Scientist: The surface this binder covers is a strand edge and the helices around it, on a bacterial 3-oxoacyl-[acyl-carrier-protein] reductase.

The target is: MRKQEYGKIVNISSTSSWGNMGQANYSAAKTGVIGLTRTLAKENGAKNITVNAIAPGQIDTDMTRNIPENIKMMGIMLTPAGRMGNPSEVASVVSFLASDDSSFVNGECISVSGGFLMP

The starting 92-residue minibinder is: MSDDDLVLPTVIIIPGDKKAVEKFVKSAFELLKDGDDYKKLRIRPTENPEGRYMVMIKIPRDGLDPKEILELLKKLLKAFLKVIKRAKKKSD

In silico complex, binder last:
């Protein structure tokens, strides 16, 4: 065990705002994960434990490539940044929340959405 | 972590060093072995690019209903808290 080792939890919630009816079960579970994130951050109070969540917006991945073009375009139009995000833009926030640089960030849900998702 | 992990239901747990990861995985298995649904999860210990060890837990789209997923995540977080309790005693 390294001295000063601590724990971090990063929950990635799915984006259900793109109208994917087949993912309703996953959206409900993801909402629950966000609530648990906040509860666990409060309940544990430990200074070396952080529990945070990320809500990605419309991100350009192999999976999102299968979304119908009209829905994809609607998502982009509703995104103030005017584009899909890159996976690296989400990964950077995950890295931040997993690192010592975020030690005072706890119980937060960070939208990485270009302005689209406002939980 | 794959690009799809960034947009799918995923829990990333960073319990500390590799030993803490192994202890977390063991604790999670003990808490979940009595339920049938842990078999639908992909629990993958991995090292992130910054050299820290982490556990990625992917929930397949066809895996669990919302109630089962919530209960599962409560158990996983309980297992994580057992591992973290030893670190909470630190007064170096």
């Amino acid at each position: 065990m390294r001295k000063q080792e601590y724990g971090k939890i990063v929950n990635i919630s799915s984006t259900s705002s793109w109208g994917n009816m087949g993912q309703a079960n996953y959206s409900a579970a993801k909402t629950g994960v966000i609530g648990l994130t906040r509860t666990l951050a409060k309940e544990n109070g430990a200074k070396n434990i952080t529990v945070n969540a990320i809500a990605p917006g419309q991100i350009d991945t192999d999976m999102t490539r299968n979304i119908p073009e009209n829905i994809k375009m609607m998502g982009i139009m509703l995104t103030p940044a005017g584009r899909m995000g890159n996976p690296s833009e989400v990964a950077s926030v995950v890295s931040f929340l997993a690192s010592d640089d975020s030690s005072f960030v706890n119980g937060e849900c960070i939208s990485v959405s270009g302005g689209f998702l406002m939980p | 972590m794959s690009d799809d992990d960034l947009v799918l239901p995923t829990v990333i747990i960073i319990p500390g060093d590799k030993k803490a990861v192994e202890k977390f995985v063991k604790s999670a298995f003990e808490l979940l072995k009595d339920g049938d649904d842990y078999k639908k999860l992909r629990i993958r210990p991995t090292e992130n690019p910054e050299g820290r060890y982490m556990v990625m837990i992917k929930i397949p789209r066809d895996g669990l209903d919302p109630k089962e997923i919530l209960e599962l995540l409560k158990k996983l977080l309980k297992a994580f808290l057992k591992v973290i309790k030893r670190a909470k005693k630190k007064s170096d």

Colleague: The binder's first strand pairs with that edge, while its first and fourth helices rest on largely nonpolar patches nearby. Every structure and binding effect here is a computational judgment, not a measurement.

Scientist: Each round makes one change to the incumbent, the best binder so far. Would p.Ile14Val strengthen its grip?

Colleague: No, predicted binding stays roughly level, so Ile14 remains. The shorter valine keeps this strand position's backbone hydrogen bond and packing with target Lys8, but no longer reaches target Ala98.

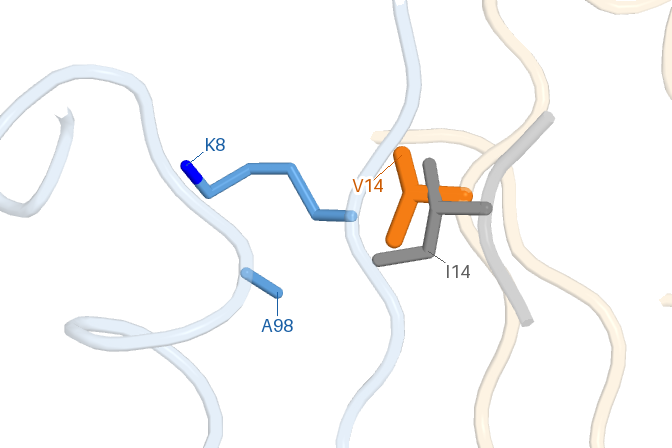
The p.Ile14Val change by target Lys8 and Ala98, with the old side chain gray, the new one orange and target residues blue. Each close-up shows one of several predicted models, with close polar atoms joined by dashes; the text counts only contacts that most of the models share.

Scientist: Does p.Leu77Asn, in the fourth helix, tend to improve or spoil binding?

Colleague: It improves predicted binding greatly, giving a new incumbent. Leucine packed against target Leu40. Asparagine does too, but also touches target Ile9 and hydrogen-bonds to target Asn11. The pose shifts, bringing binder Leu81 onto target Ile9 and Leu40 while the first helix loses some contact. An amide probably suits this spot because a polar partner sits amid the nonpolar residues.

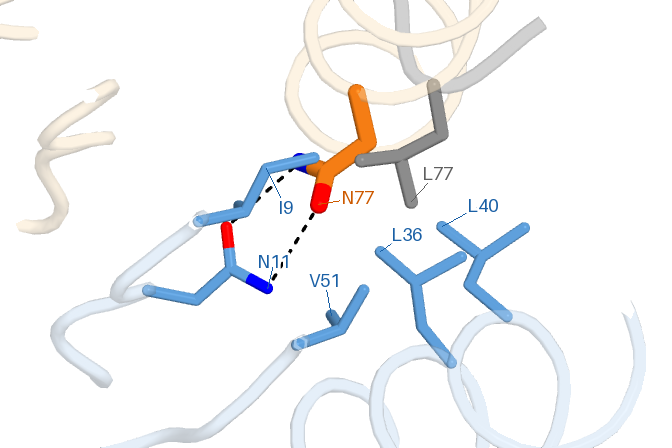
The p.Leu77Asn change with target Ile9, Asn11 and Leu40.

Scientist: Is binding preserved, improved or reduced following p.Arg52Lys?

Colleague: Preserved, in the prediction, and Arg52 stays. Lysine in this loop keeps the salt bridge to target Asp100 but gives up arginine's hydrogen bond and packing with target Tyr6. Regained first-helix contacts may offset that.

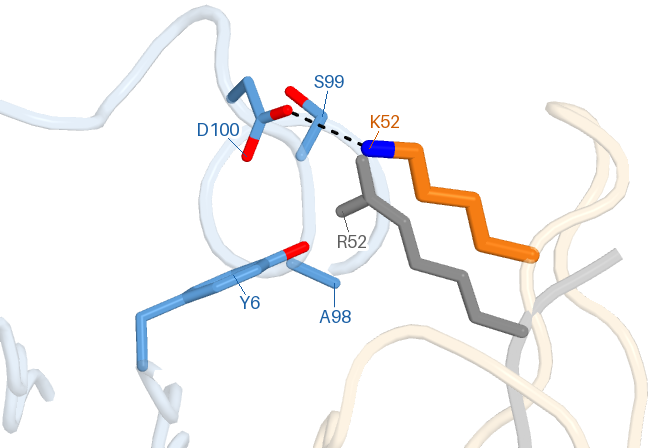
The p.Arg52Lys change with target Tyr6 and Asp100.

Scientist: Say whether p.Leu73Met hurts or helps.

Colleague: It helps predicted binding and is carried forward. This fourth-helix position trades packing on target Leu36 for target Val33, and binder Asp4, Leu6 and Val7 gain contacts. Flexible, unbranched methionine may let both helices settle more comfortably.

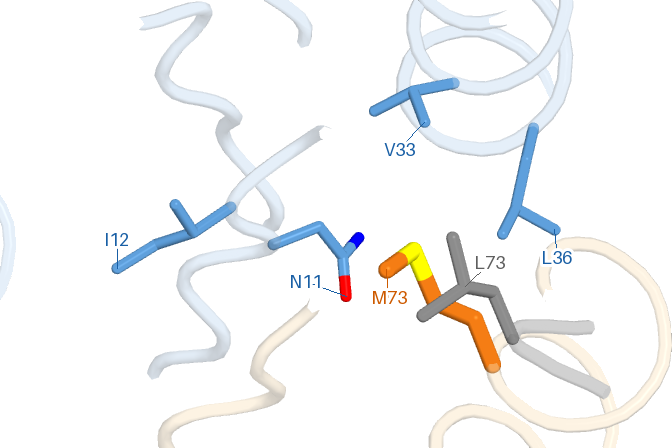
The p.Leu73Met change with target Val33 and Leu36.

Scientist: Is the p.Arg52Phe variant a stronger binder than the incumbent?

Colleague: No, it is predicted to be far weaker. The ring touches target Ala98, but the links to target Tyr6 and Asp100 vanish. The pose shifts, and binder Asp3 and Asp4 lose packing. Since lysine was tolerated, the positive charge seems to be what matters.

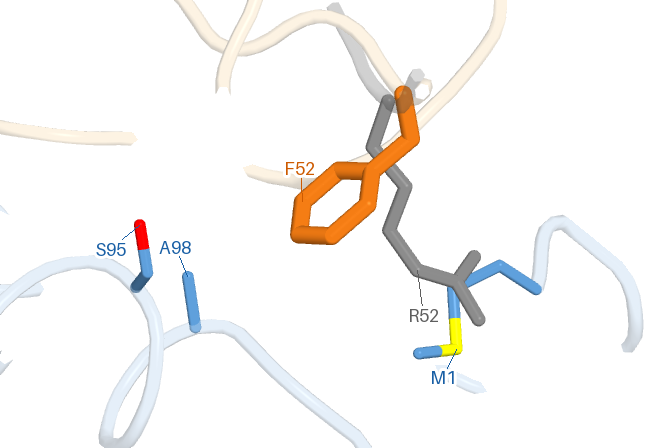
The p.Arg52Phe change near target Ser95 and Ala98, with the old binder overlaid on the new pose.

Scientist: Does binding rise after p.Glu50Lys?

Colleague: No, computed binding stays flat, so Glu50 remains. This loop glutamate hydrogen-bonds to the backbone of target Asp100, though its charge lies near both that residue and target Asp101. Lysine forms a salt bridge with Asp101 instead, and both touch target Ser99. Better charge matching may merely repay the lost hydrogen bond.

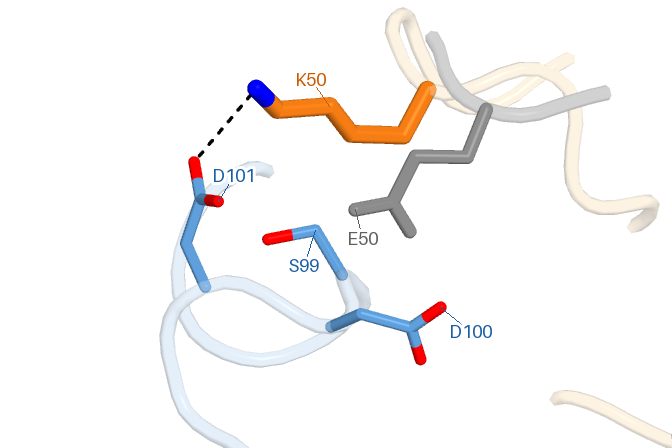
The p.Glu50Lys change with target Ser99, Asp100 and Asp101.

Scientist: Would p.Lys85Tyr tighten the hold on the target?

Colleague: No, the predicted hold is much the same, and the incumbent stands. Either side chain hydrogen-bonds from the fourth helix to target Asn44. Tyrosine also leans on target Glu5, which gains a salt bridge with binder Lys88, but these additions bring no evident benefit.

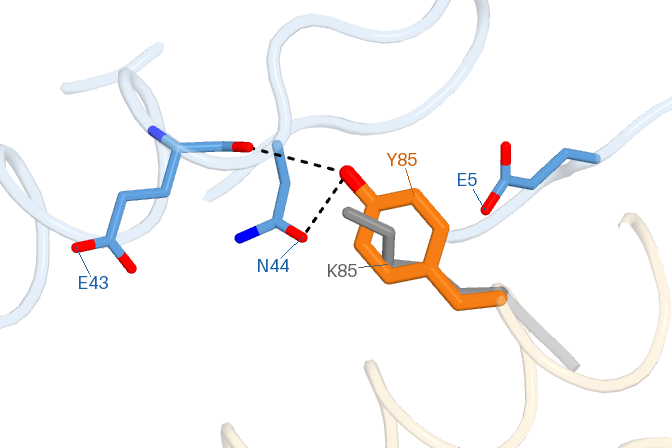
The p.Lys85Tyr change with target Glu5 and Asn44.

Scientist: Does p.Asp3Phe tend to improve binding or spoil it?

Colleague: It seems to do neither in the prediction, so Asp3 stays. This first-helix residue lies against target Thr61 and Pro87. The ring keeps Pro87 and swaps Thr61 for target Ala91, while binder Asp4 leaves target Met63. It looks like an even trade.

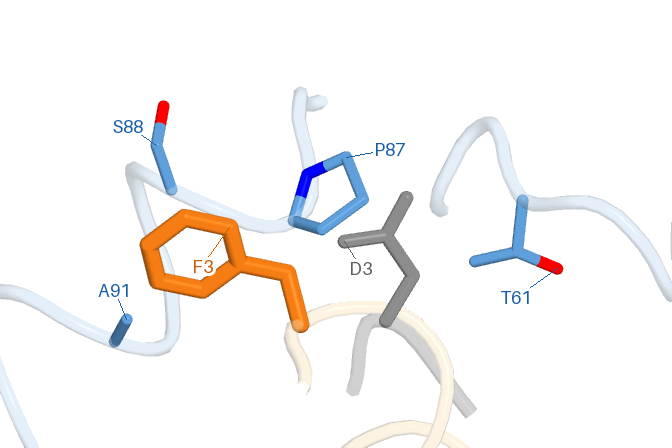
The p.Asp3Phe change with target Thr61, Pro87 and Ala91.

Scientist: Is binding preserved, improved or reduced by p.Ile12Glu?

Colleague: Reduced, as modelled. Binder Ile12 pairs its backbone with target Val10, whereas glutamate loses that bond and only grazes target Lys8 and Ile9. A charge is probably unwelcome on this nonpolar stretch, disrupting the strand pairing.

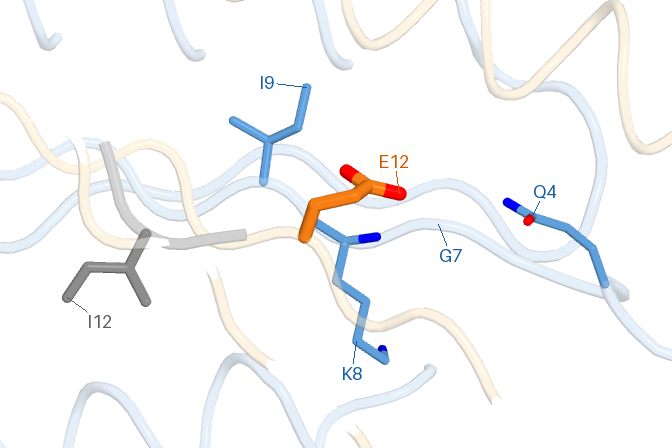
The p.Ile12Glu change near target Lys8 and Ile9, with the old binder overlaid on the new pose.

Scientist: Does p.Lys19Asp hurt or help?

Colleague: Neither, by the prediction, and it isn't kept. This second-helix position makes no lasting contact with the target in either form, which likely explains why reversing its charge matters so little.

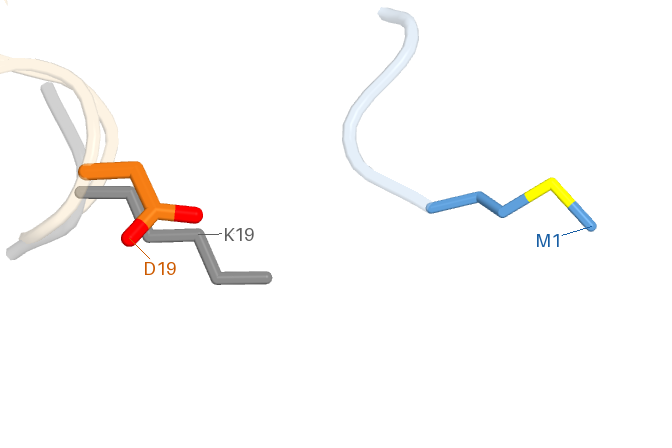
The p.Lys19Asp change, shown with target Met1.

Scientist: Does the p.Lys74Glu variant bind more strongly than the incumbent?

Colleague: No, they are predicted to be equivalent, so Lys74 stays. Both residues rest against target Leu36 from the fourth helix. That contact presumably uses the side chain's carbon stem, whatever the charge at its tip.

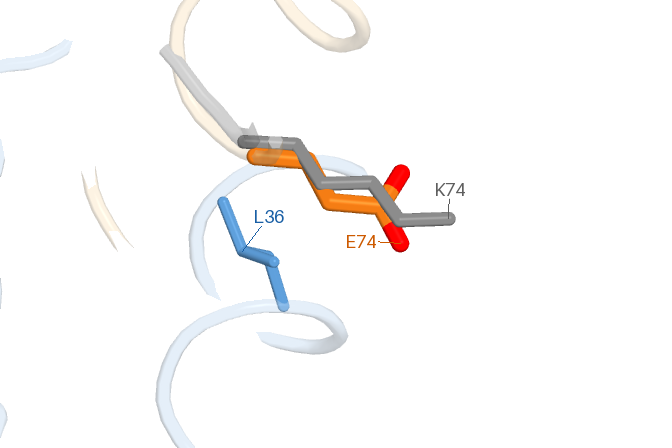
The p.Lys74Glu change with target Leu36.

Scientist: Does binding rise after p.Ile14Val, now that the binder carries Asn77 and Met73?

Colleague: Yes, predicted binding rises, and this becomes the incumbent. Valine gives up isoleucine's contact with target Tyr6 but keeps the backbone bond to target Lys8 and now retains target Ala98. Binder Ile12 also gains packing on target Val10 and Ile12. The smaller residue may let the strand sit closer in the shifted pose, so a change that was neutral in one background can help in another.

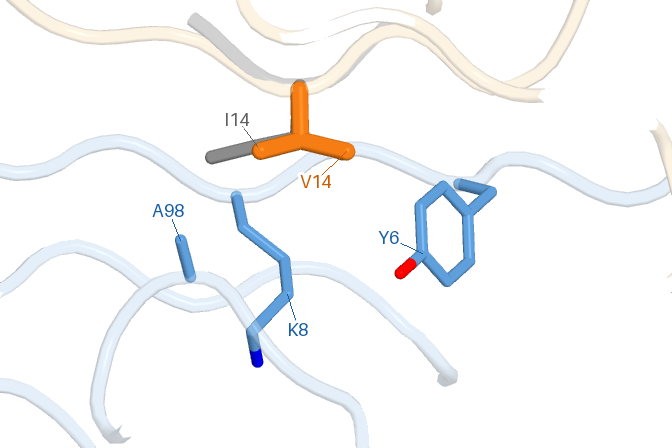
The p.Ile14Val change with target Tyr6, Lys8 and Ala98.

Scientist: Would p.Ile12Leu strengthen the grip?

Colleague: No, it weakens the predicted grip. Leucine keeps the backbone bond and packing with target Val10 but misses target Ile12 and Val94. Taken with the glutamate result, this suggests the site needs both nonpolar character and isoleucine's shape, whose branch near the backbone suits a strand.

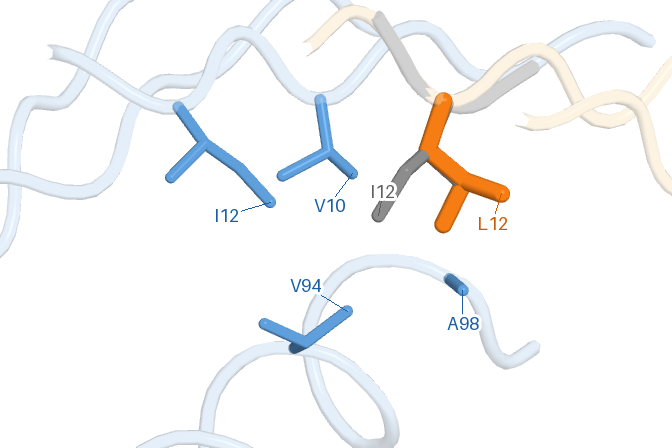
The p.Ile12Leu change with target Val10, Ile12 and Val94.

Scientist: Does p.Thr10Gly tend to improve or spoil binding?

Colleague: It tends to spoil predicted binding. The backbone bond to target Ile12 survives, but threonine's packing against it goes, and binder Ile12 loses its side-chain contact with target Val10. Glycine probably leaves the strand less supported and more flexible.

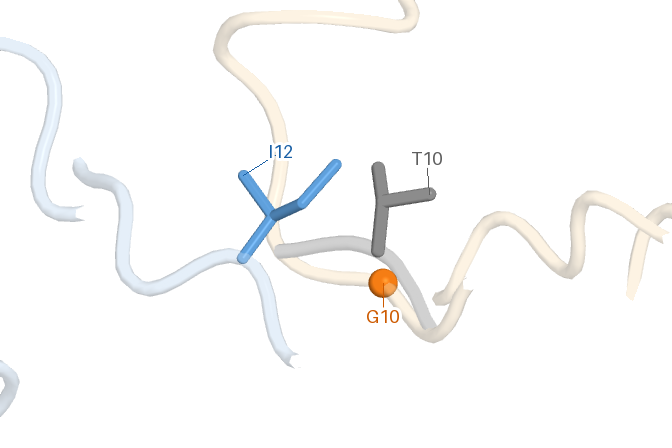
The p.Thr10Gly change with target Ile12.

Scientist: Following p.Phe80Ile, is binding preserved, improved or reduced?

Colleague: Reduced, in the prediction. From the fourth helix, the ring covers target Gly7 and Ile9, while isoleucine reaches only Ile9. Binder Met73 and Asn77 also lose some packing, despite new contacts elsewhere. A broad ring may be better at filling the space that glycine leaves open.

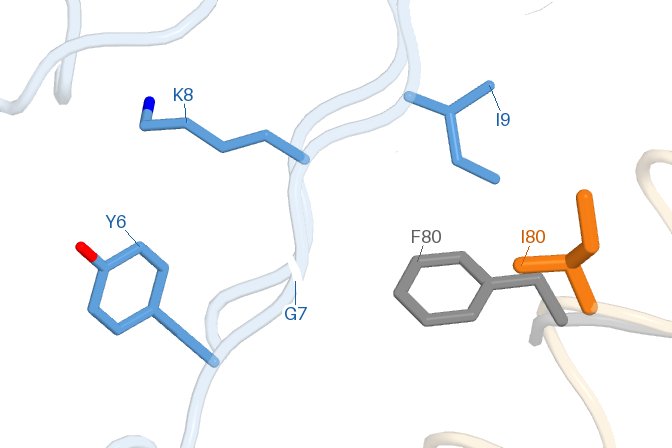
The p.Phe80Ile change with target Gly7 and Ile9.

Scientist: Say whether p.Val14Pro hurts or helps.

Colleague: It hurts predicted binding. Valine's backbone bond to target Lys8 and its packing on Lys8 and Ala98 give way to a backbone bond with target Gln4. The pose shifts and the first helix loses contacts. Proline has no amide hydrogen and fits strands poorly, which probably upsets the pairing.

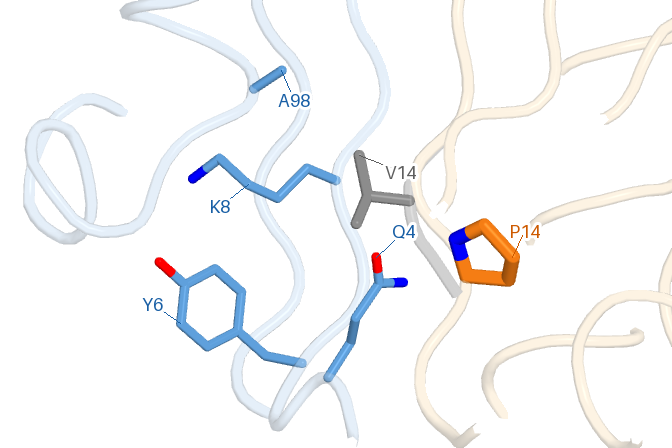
The p.Val14Pro change with target Gln4, Lys8 and Ala98.

Scientist: Is p.Pro9Asn a stronger binder than the incumbent?

Colleague: No, it is expected to be weaker. Proline, in the loop before the strand, sits against target Ser14. Asparagine instead pairs its backbone with target Ile12, the pose moves, and binder Asp3 and Asp4 lose packing. Here proline's rigidity may help position the first helix.

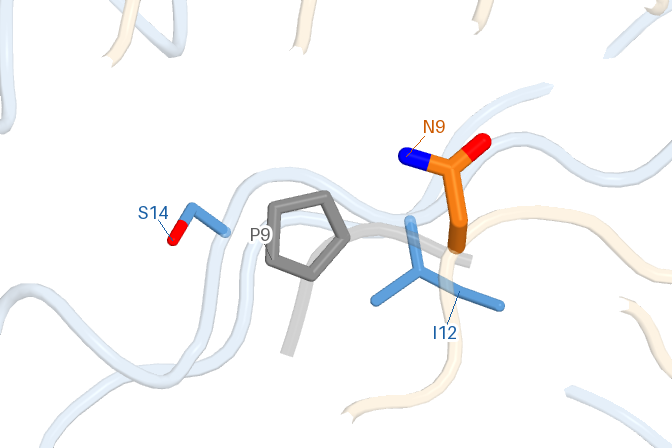
The p.Pro9Asn change with target Ile12 and Ser14.

Scientist: Does binding rise with p.Thr10Ile?

Colleague: No, computed binding falls. Isoleucine keeps both the backbone bond and the packing with target Ile12, so its own contacts don't explain the drop. Elsewhere, binder Ile12 and Phe80 lose packing. Since glycine also did worse, threonine's intermediate size or its hydroxyl may matter.

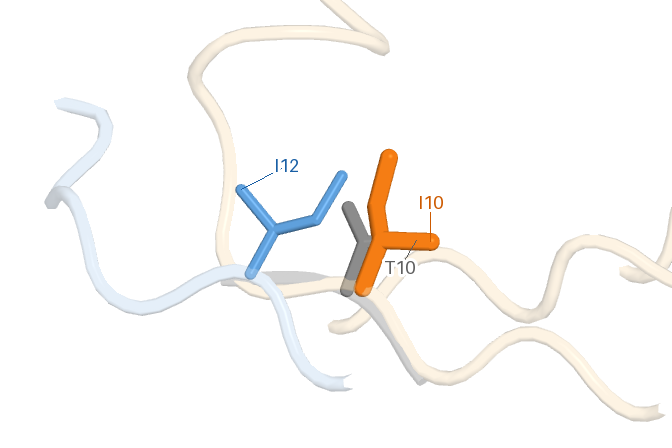
The p.Thr10Ile change with target Ile12.

Scientist: Would p.Asn77Trp strengthen the grip?

Colleague: No, it weakens the predicted grip greatly. Tryptophan spreads over target Asn11, Leu36, Thr37 and Leu40, but loses the hydrogen bond to Asn11 and the contact with target Ile9. Binder Leu70 and Met73 come off target Leu36, perhaps crowded out. Leucine also lacked that bond, so a compact polar residue seems the better fit.

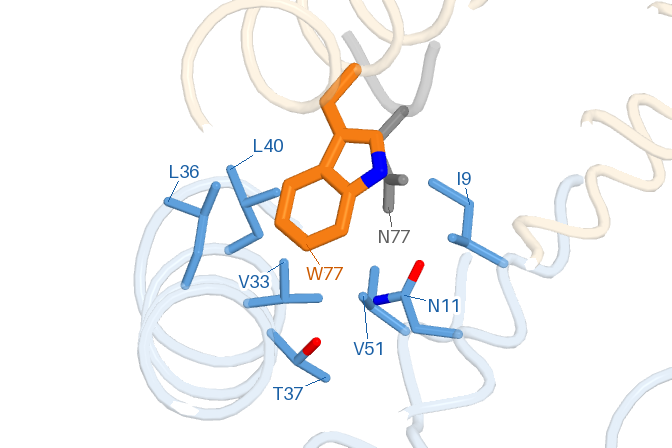
The p.Asn77Trp change with target Ile9, Asn11, Leu36, Thr37 and Leu40.

Scientist: Which design is best overall?

Colleague: The one carrying p.Leu77Asn, p.Leu73Met and p.Ile14Val. It has a confidently modelled interface and is predicted to bind far better than the starting design.

Its sequence is: MSDDDLVLPTVIIVPGDKKAVEKFVKSAFELLKDGDDYKKLRIRPTENPEGRYMVMIKIPRDGLDPKEILELMKKLNKAFLKVIKRAKKKSD

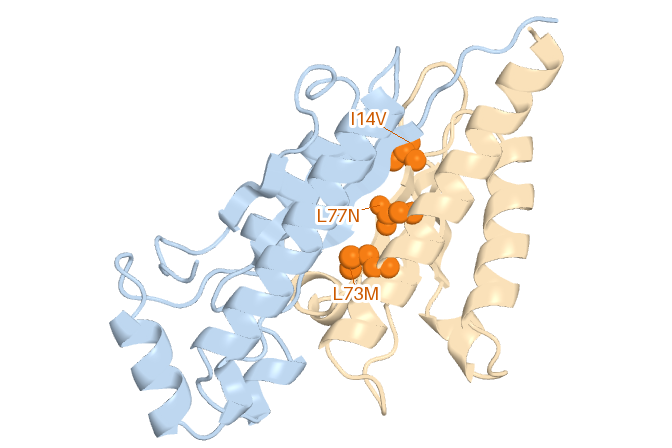
The final complex, with the target pale blue, the binder pale orange and side chains that differ from the start as orange spheres.

Scientist: So what does this target want from a binder?

Colleague: The predictions favor a strand paired with target Lys8, Val10 and Ile12, using binder Val14, Ile12 and Thr10. These side chains all branch near the backbone, and their exact size and shape appear to count. Binder Pro9 is favored just before the strand.

On the fourth helix, they favor a small amide at binder position 77 to meet target Asn11, flexible methionine at 73 against target Val33, and a ring at 80 over target Gly7 and Ile9. Binder position 52 should keep a positive charge for target Asp100. Positions 3, 19, 50, 74 and 85 tolerate the changes tried, without predicted gain.

The things to avoid are charge at binder position 12, glycine or proline at the strand positions tested, and bulky aromatics at 52 or 77. Extra contact alone is a poor guide, since the predictions favor side chains that fit while leaving their neighbors' contacts intact.